Student: The surface this nanobody covers on small ribosomal subunit protein bS6, from Alphaproteobacteria, is a stretch of beta strands and neighbouring loops.

Target sequence: MPLYESVIICRQDITKNQLDNIISEFKNLIENENGKILTEEYWGLKNLAYEISKNKKAHYSFIVLETLPEKIDEYERKLRLHEDIIRFMTVRIKSFDGKQSIMIDSNNNEVN

Starting nanobody: EVQLVESGGGLVQAGGSLRLSCVASGIELGDSAKAWYRQPPGNERDWVATIIGSLTIYADSVKGRFTVSRDNAKNTLYLQMNSLEPEDTATYYCWDREHNIWGQGTLVTVSS

Predicted starting complex, target first:
Amino acid sequence: MPLYESVIICRQDITKNQLDNIISEFKNLIENENGKILTEEYWGLKNLAYEISKNKKAHYSFIVLETLPEKIDEYERKLRLHEDIIRFMTVRIKSFDGKQSIMIDSNNNEVN
Amino acid sequence: EVQLVESGGGLVQAGGSLRLSCVASGIELGDSAKAWYRQPPGNERDWVATIIGSLTIYADSVKGRFTVSRDNAKNTLYLQMNSLEPEDTATYYCWDREHNIWGQGTLVTVSS
């Protein structure tokens, strides 16, 4: 099955619990259709390049998932309808090495 | 061989500009997640910017001054750095999330 990188961008004024529930909803959507979630990362509350729906910041979440291409259309349709999701991006990828991707891994504690 | 090669670093006065390039060989960059990181002398590697498809995300410390872009026809990732400050002094690395590969880095020194 193909692999995808999925970025989900949520409005700034939701709570951590609300964010976790949203992300779990979409993870379950994929898993209930025989897909897999390979990793999940929270990238934080980040400044938007431009204001979206009166938000100057947003919550950025990143998922690597495995599913059929035809399931991506329904996945994105549901993302588009969610009131707390202000933007999303899904990109097909060829491989994933199983490591959690961290956007800010500037050090290896074993270097000393 | 598969590699990323950064270039464009050097010595620049505070307030100046540089454009960094990251040329991929042996792979196609594509639309998957790519990032710039930097490692100040004697410090941990810090995240700078990410690009996924057309989506760009910046660390707060560089937002408004740095611009990440991608030219897939040239298989090259760019970082345009404006209004440079001494605190931007670091070795800058590009990272390809999909293949989990790093470049060797390019040194940027900003003098006051």

Tutor: Every structure and outcome here is computed rather than measured. Numbering runs sequentially along each chain, without an antibody scheme.

Student: Binder Ile52, in CDR2, rests against target Val7, Trp43, Phe62 and Val91. Will I52V let the binder engage the target more strongly?

Tutor: No, about as strongly, by prediction. Valine keeps only the contact with target Val7, so a smaller hydrophobic residue seems sufficient. The starting nanobody remains our working design.

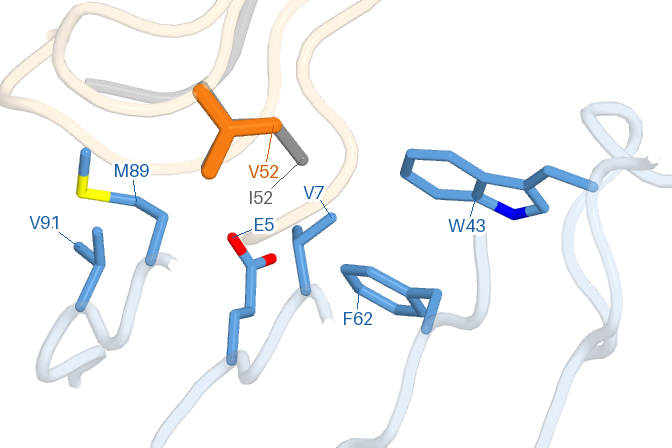
I52V near target Val7, Trp43 and Phe62, with the old side chain gray, the new one orange and target residues blue. The close-ups each come from a single predicted structure, whose polar contacts are dashed; a bond that most other predictions lack is treated as absent in the text.

Student: Binder Arg97, in CDR3, lies against target Phe96 and Ser101. Is R97D affinity-enhancing, affinity-reducing or neutral?

Tutor: Strongly affinity-reducing, as modelled. The mutant has no reliable placement, perhaps because aspartate shortens the reach and reverses the charge near acidic target residues.

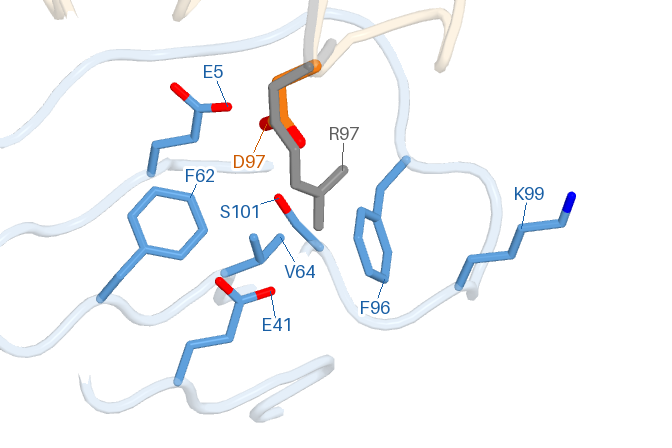
R97D overlaid on the earlier pose, near target Glu41, Phe96 and Ser101.

Student: Is R97V, with an uncharged replacement for that arginine, expected to increase affinity?

Tutor: No, a large decrease is expected. Valine makes no lasting target contact, suggesting that avoiding negative charge is not enough.

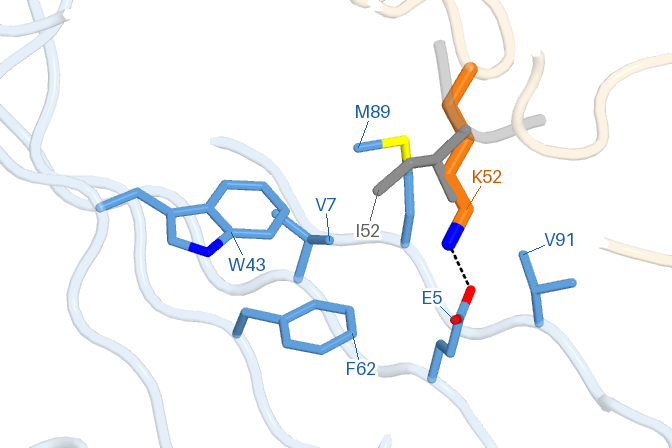
I52K, the next mutation, near target Val7, Trp43 and Phe62.

Student: Will I52K, at the isoleucine touching target Val7, Trp43, Phe62 and Val91, strengthen engagement?

Tutor: No, predicted binding is far weaker, with no dependable pose. Burying a charge among those hydrophobic side chains is probably costly.

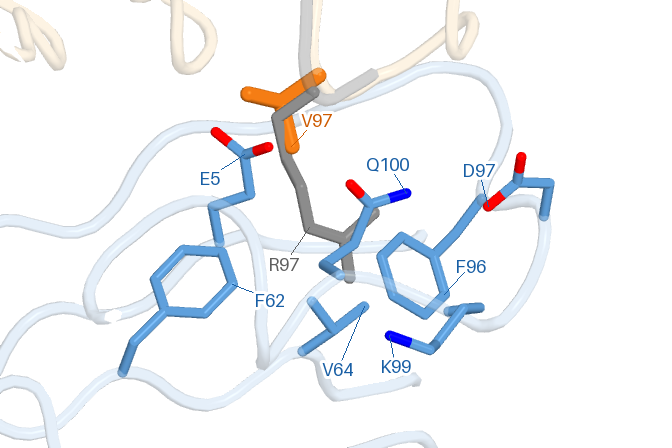
R97V, the preceding mutation, near target Phe62 and Phe96.

Student: Binder Ser32, in CDR1, grazes target Glu5, Val91 and Ile93. How would you classify S32K?

Tutor: As sharply affinity-reducing in the prediction. No convincing complex emerges. Lysine may be too long here, despite the nearby glutamate.

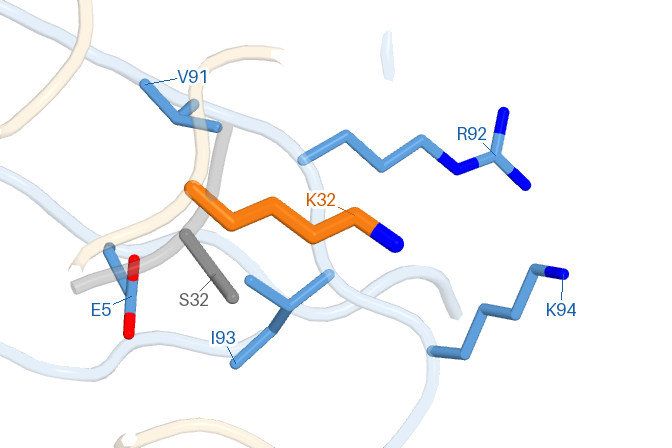
S32K beside target Glu5, Val91 and Ile93.

Student: Binder Gly53, in CDR2, just brushes target Val91. Should G53F raise affinity?

Tutor: No, a large drop is expected, and the binder's placement becomes uncertain. The loop may need glycine's small size or backbone freedom.

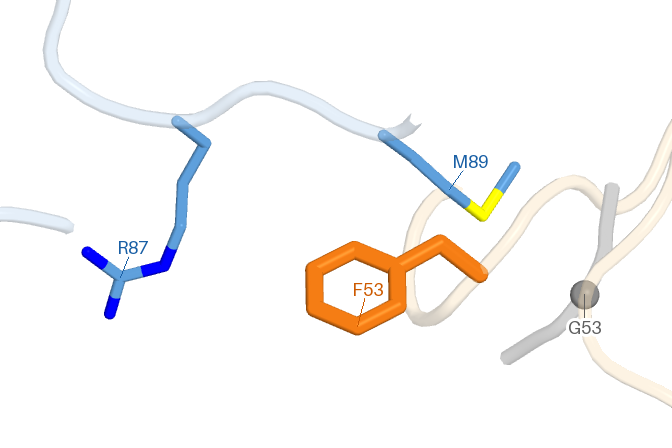
G53F near target Arg87 and Met89.

Student: S32F+E98Y changes the lightly touching Ser32 and CDR3's Glu98, which meets target Ile93 and hydrogen-bonds to the target's Lys94 backbone. Will it bind more strongly?

Tutor: No, far less strongly, as computed, with no trustworthy pose. Two aromatic rings might crowd the interface, but neither can be blamed individually.

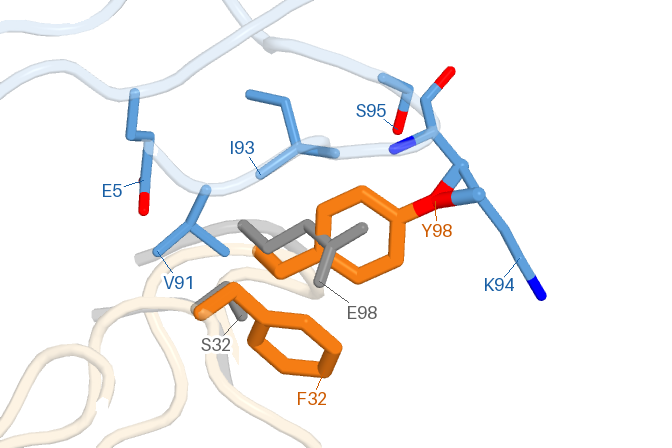
S32F+E98Y with target Val91, Ile93 and Lys94.

Student: CDR1's Asp31, like its neighbour Ser32, skims target Val91. Is D31N+S32T enhancing, reducing or neutral?

Tutor: Affinity-reducing, by prediction. Binder Asn31 still only skims that valine, while Thr32 now packs against target Val91 and Ile93. These contacts don't explain the loss.

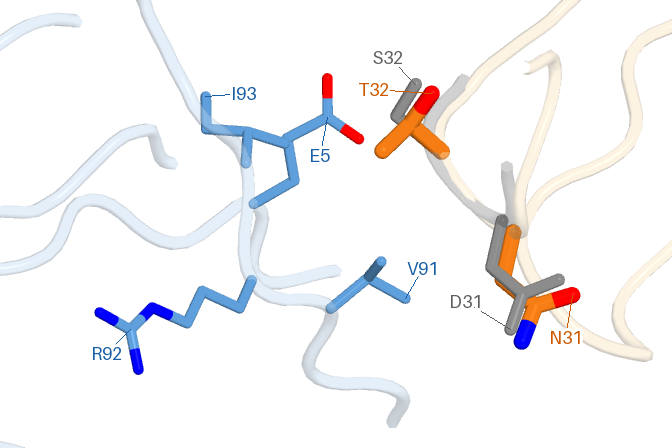
D31N+S32T near target Val91 and Ile93.

Student: Binder Thr50, in CDR2, contacts target Trp43 and Met103. Is an increase expected from S32D+T50K, which also replaces the serine near target Glu5?

Tutor: No, a large decrease is expected. Binder Asp32 sits near the like charge of target Glu5, while Lys50 keeps threonine's partners. Binder Glu98 gains packing on target Lys94, but binder Ile52 loses target Trp43 and Phe62. Repulsion and a partly buried lysine could both contribute.

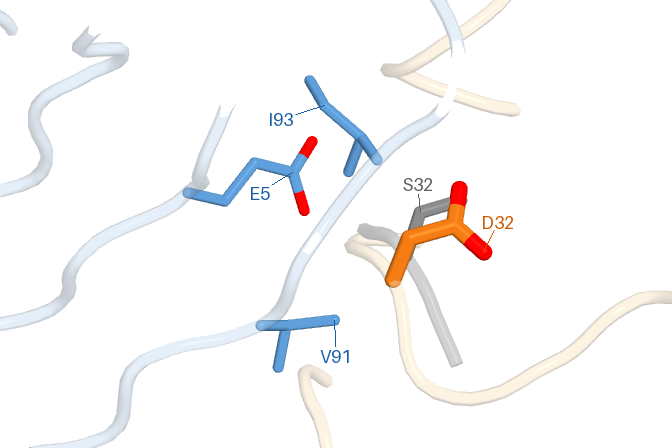
S32D beside target Glu5, Val91 and Ile93.

Student: Binder Trp95, in CDR3, leans on target Ser101. Will W95N tighten binding?

Tutor: No, modelled binding is much weaker, and no pose is well supported. One contact hardly explains that, so the ring may also brace CDR3.

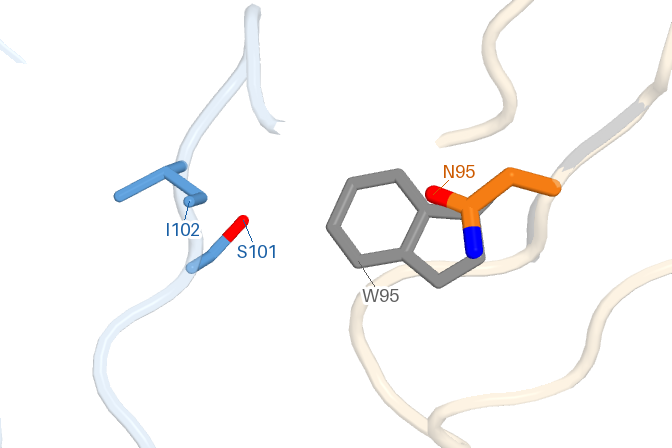
W95N overlaid on the earlier pose, near target Ser101 and Ile102.

Student: G53A adds just a methyl group to the glycine brushing target Val91. How does it classify?

Tutor: As strongly affinity-reducing in the model. The binder adopts a different pose, with its Ala53 against target Tyr60. Together with G53F, this suggests a need for glycine itself.

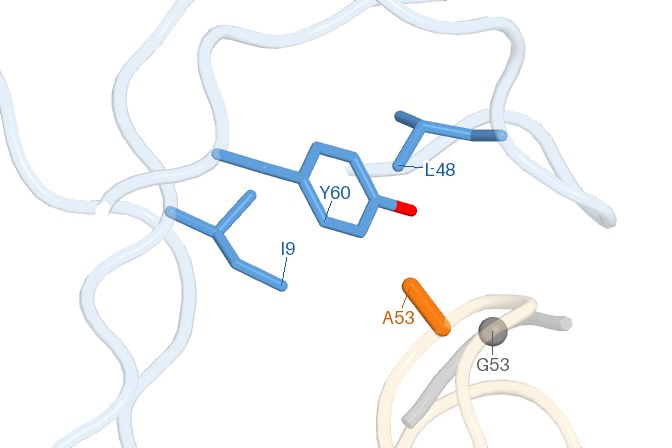
G53A with target Ile9, Leu48 and Tyr60.

Student: The backbone of CDR1's Ala33 hydrogen-bonds to target Glu5, which binder Ser32 grazes. Should S32K+A33N increase affinity?

Tutor: No, a steep decrease is expected, without a reliable pose. S32K does that alone, so we learn little about the asparagine.

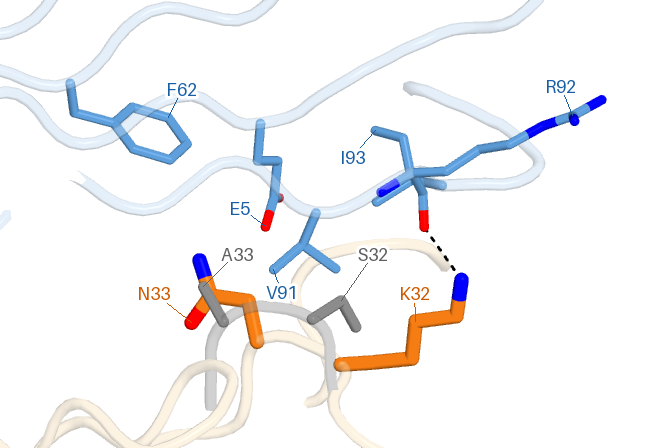
S32K+A33N near target Glu5, Phe62 and Val91.

Student: A33L+I57L replaces that alanine and CDR2's Ile57, which touches target Trp43, Lys46 and Tyr60. Will it engage more strongly?

Tutor: Yes, more strongly, by prediction, and it becomes the working design. Binder Leu33 keeps the backbone bond and reaches target Trp43 and Phe62, while binder Leu57 contacts target Trp43 and Tyr60. Binder Ile52 gives up target Trp43 and Phe62, and framework Trp47 loses target Lys46. Leu33 may cover the aromatic patch better, though this mutant cannot separate the two mutations.

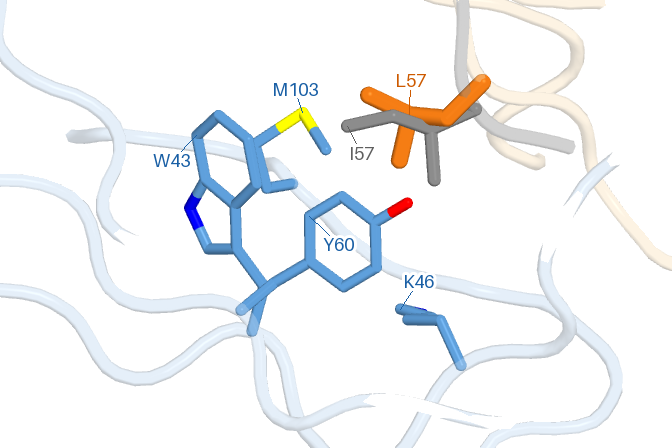
I57L among target Trp43, Lys46 and Tyr60.

Student: Binder Arg97 now forms a salt bridge with target Glu41 and touches target Phe62, Phe96 and Ser101. CDR2's Ser54 scarcely reaches target Arg87 and Met89. How would you classify S54R+R97Q?

Tutor: As heavily affinity-reducing, computationally, with no credible placement. Losing the salt bridge fits the other Arg97 mutants, but a new positive charge near target Arg87 could also hurt.

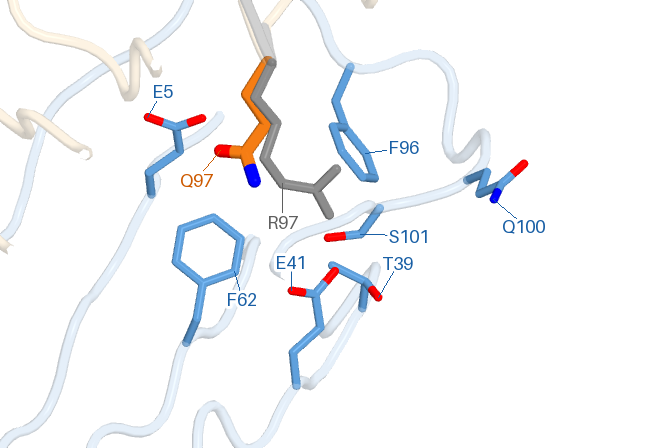
R97Q overlaid on the earlier pose, near target Glu41, Phe62 and Phe96.

Student: Is W95A, removing the ring beside target Ser101, expected to increase affinity?

Tutor: No, a large decrease is expected, and the pose is unresolved. As with asparagine, the missing bulk may leave CDR3 unsupported.

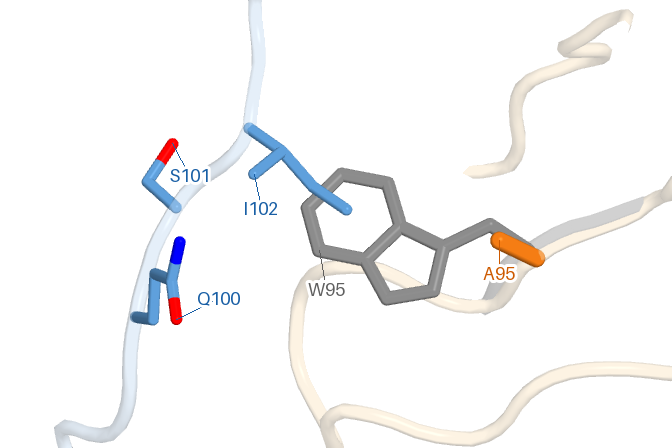
W95A overlaid on the earlier pose, near target Gln100, Ser101 and Ile102.

Student: E98A removes the side chain contacting target Ile93 and the target's Lys94 backbone. Will the binder hold more strongly?

Tutor: Yes, predicted binding is stronger, and E98A joins the working design. Binder Ala98 makes backbone-to-backbone hydrogen bonds with target Asp97 and Gly98. Binder Glu28 gains a salt bridge to target Lys94, binder Ser32 packs against target Ile93, and binder His99 hydrogen-bonds to target Ser95, although binder Tyr37 and Trp102 lose target Ile102. The small side chain probably lets CDR3 settle along the target loop.

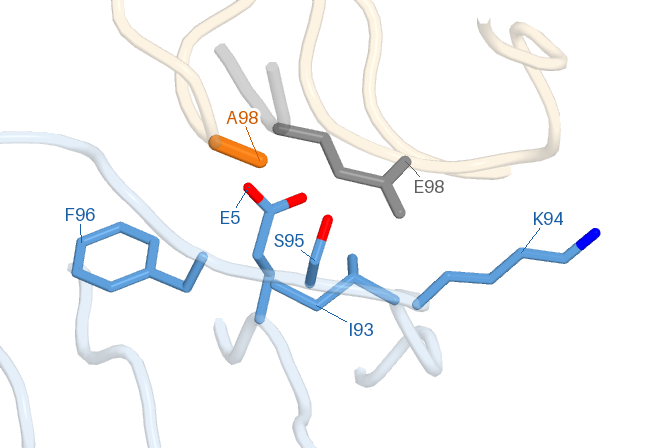
E98A beside target Ile93, Lys94 and Ser95.

Student: Binder Leu57 now touches target Trp43, Lys46 and Tyr60. Is the reversal L57I enhancing, reducing or neutral?

Tutor: Neutral, as predicted, so leucine stays. Isoleucine keeps both aromatic contacts. The two seem interchangeable, which points to A33L as the source of the earlier gain.

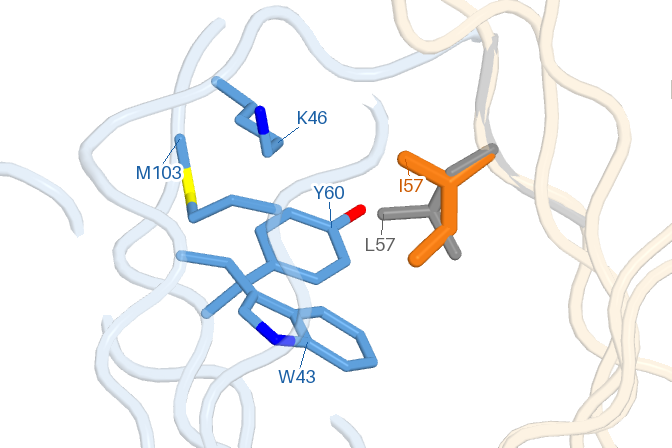
L57I among target Trp43, Lys46 and Tyr60.

Student: Binder Ala98 bonds through its backbone to target Asp97 and Gly98. Should A98I increase affinity?

Tutor: No, a large decrease is expected. Isoleucine contacts target Ile93 and keeps the bond to target Asp97, but the other bond goes, as does binder Ser32's packing on target Ile93. Its branched bulk probably disturbs the close fit between the loops.

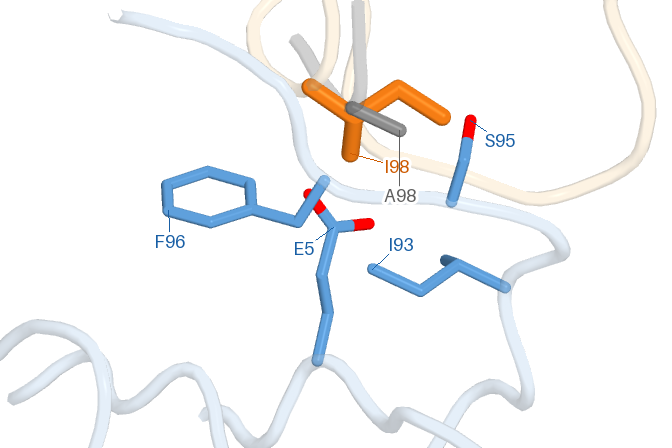
A98I near target Ile93, Ser95 and Phe96.

Student: Which design comes out best overall?

Tutor: The one carrying A33L+I57L+E98A. It is predicted to bind far better than the start, with a confidently modelled interface.

Its sequence: EVQLVESGGGLVQAGGSLRLSCVASGIELGDSLKAWYRQPPGNERDWVATIIGSLTLYADSVKGRFTVSRDNAKNTLYLQMNSLEPEDTATYYCWDRAHNIWGQGTLVTVSS

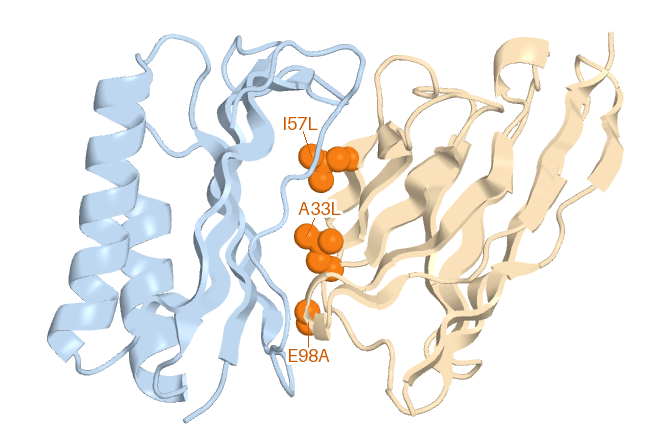
The whole final complex, with the target pale blue, the binder pale orange and side chains that differ from the start as orange spheres.

Student: What does this target want from a binder?

Tutor: The predictions favor aliphatic side chains over its strands: binder Leu33 on target Trp43 and Phe62, isoleucine or valine at binder position 52 by target Val7, and leucine or isoleucine at 57 by target Trp43 and Tyr60. Binder Leu55, never varied, covers target Val7, Ile9, Arg87 and Met89. In CDR3 they favor bulky Trp95, Arg97 reaching target Glu41, and a small Ala98 whose backbone pairs with the target loop.

They also favor keeping binder Ser32 and Gly53, and avoiding lysine at 32 or 52, isoleucine at 98, and shorter replacements at 95 or 97.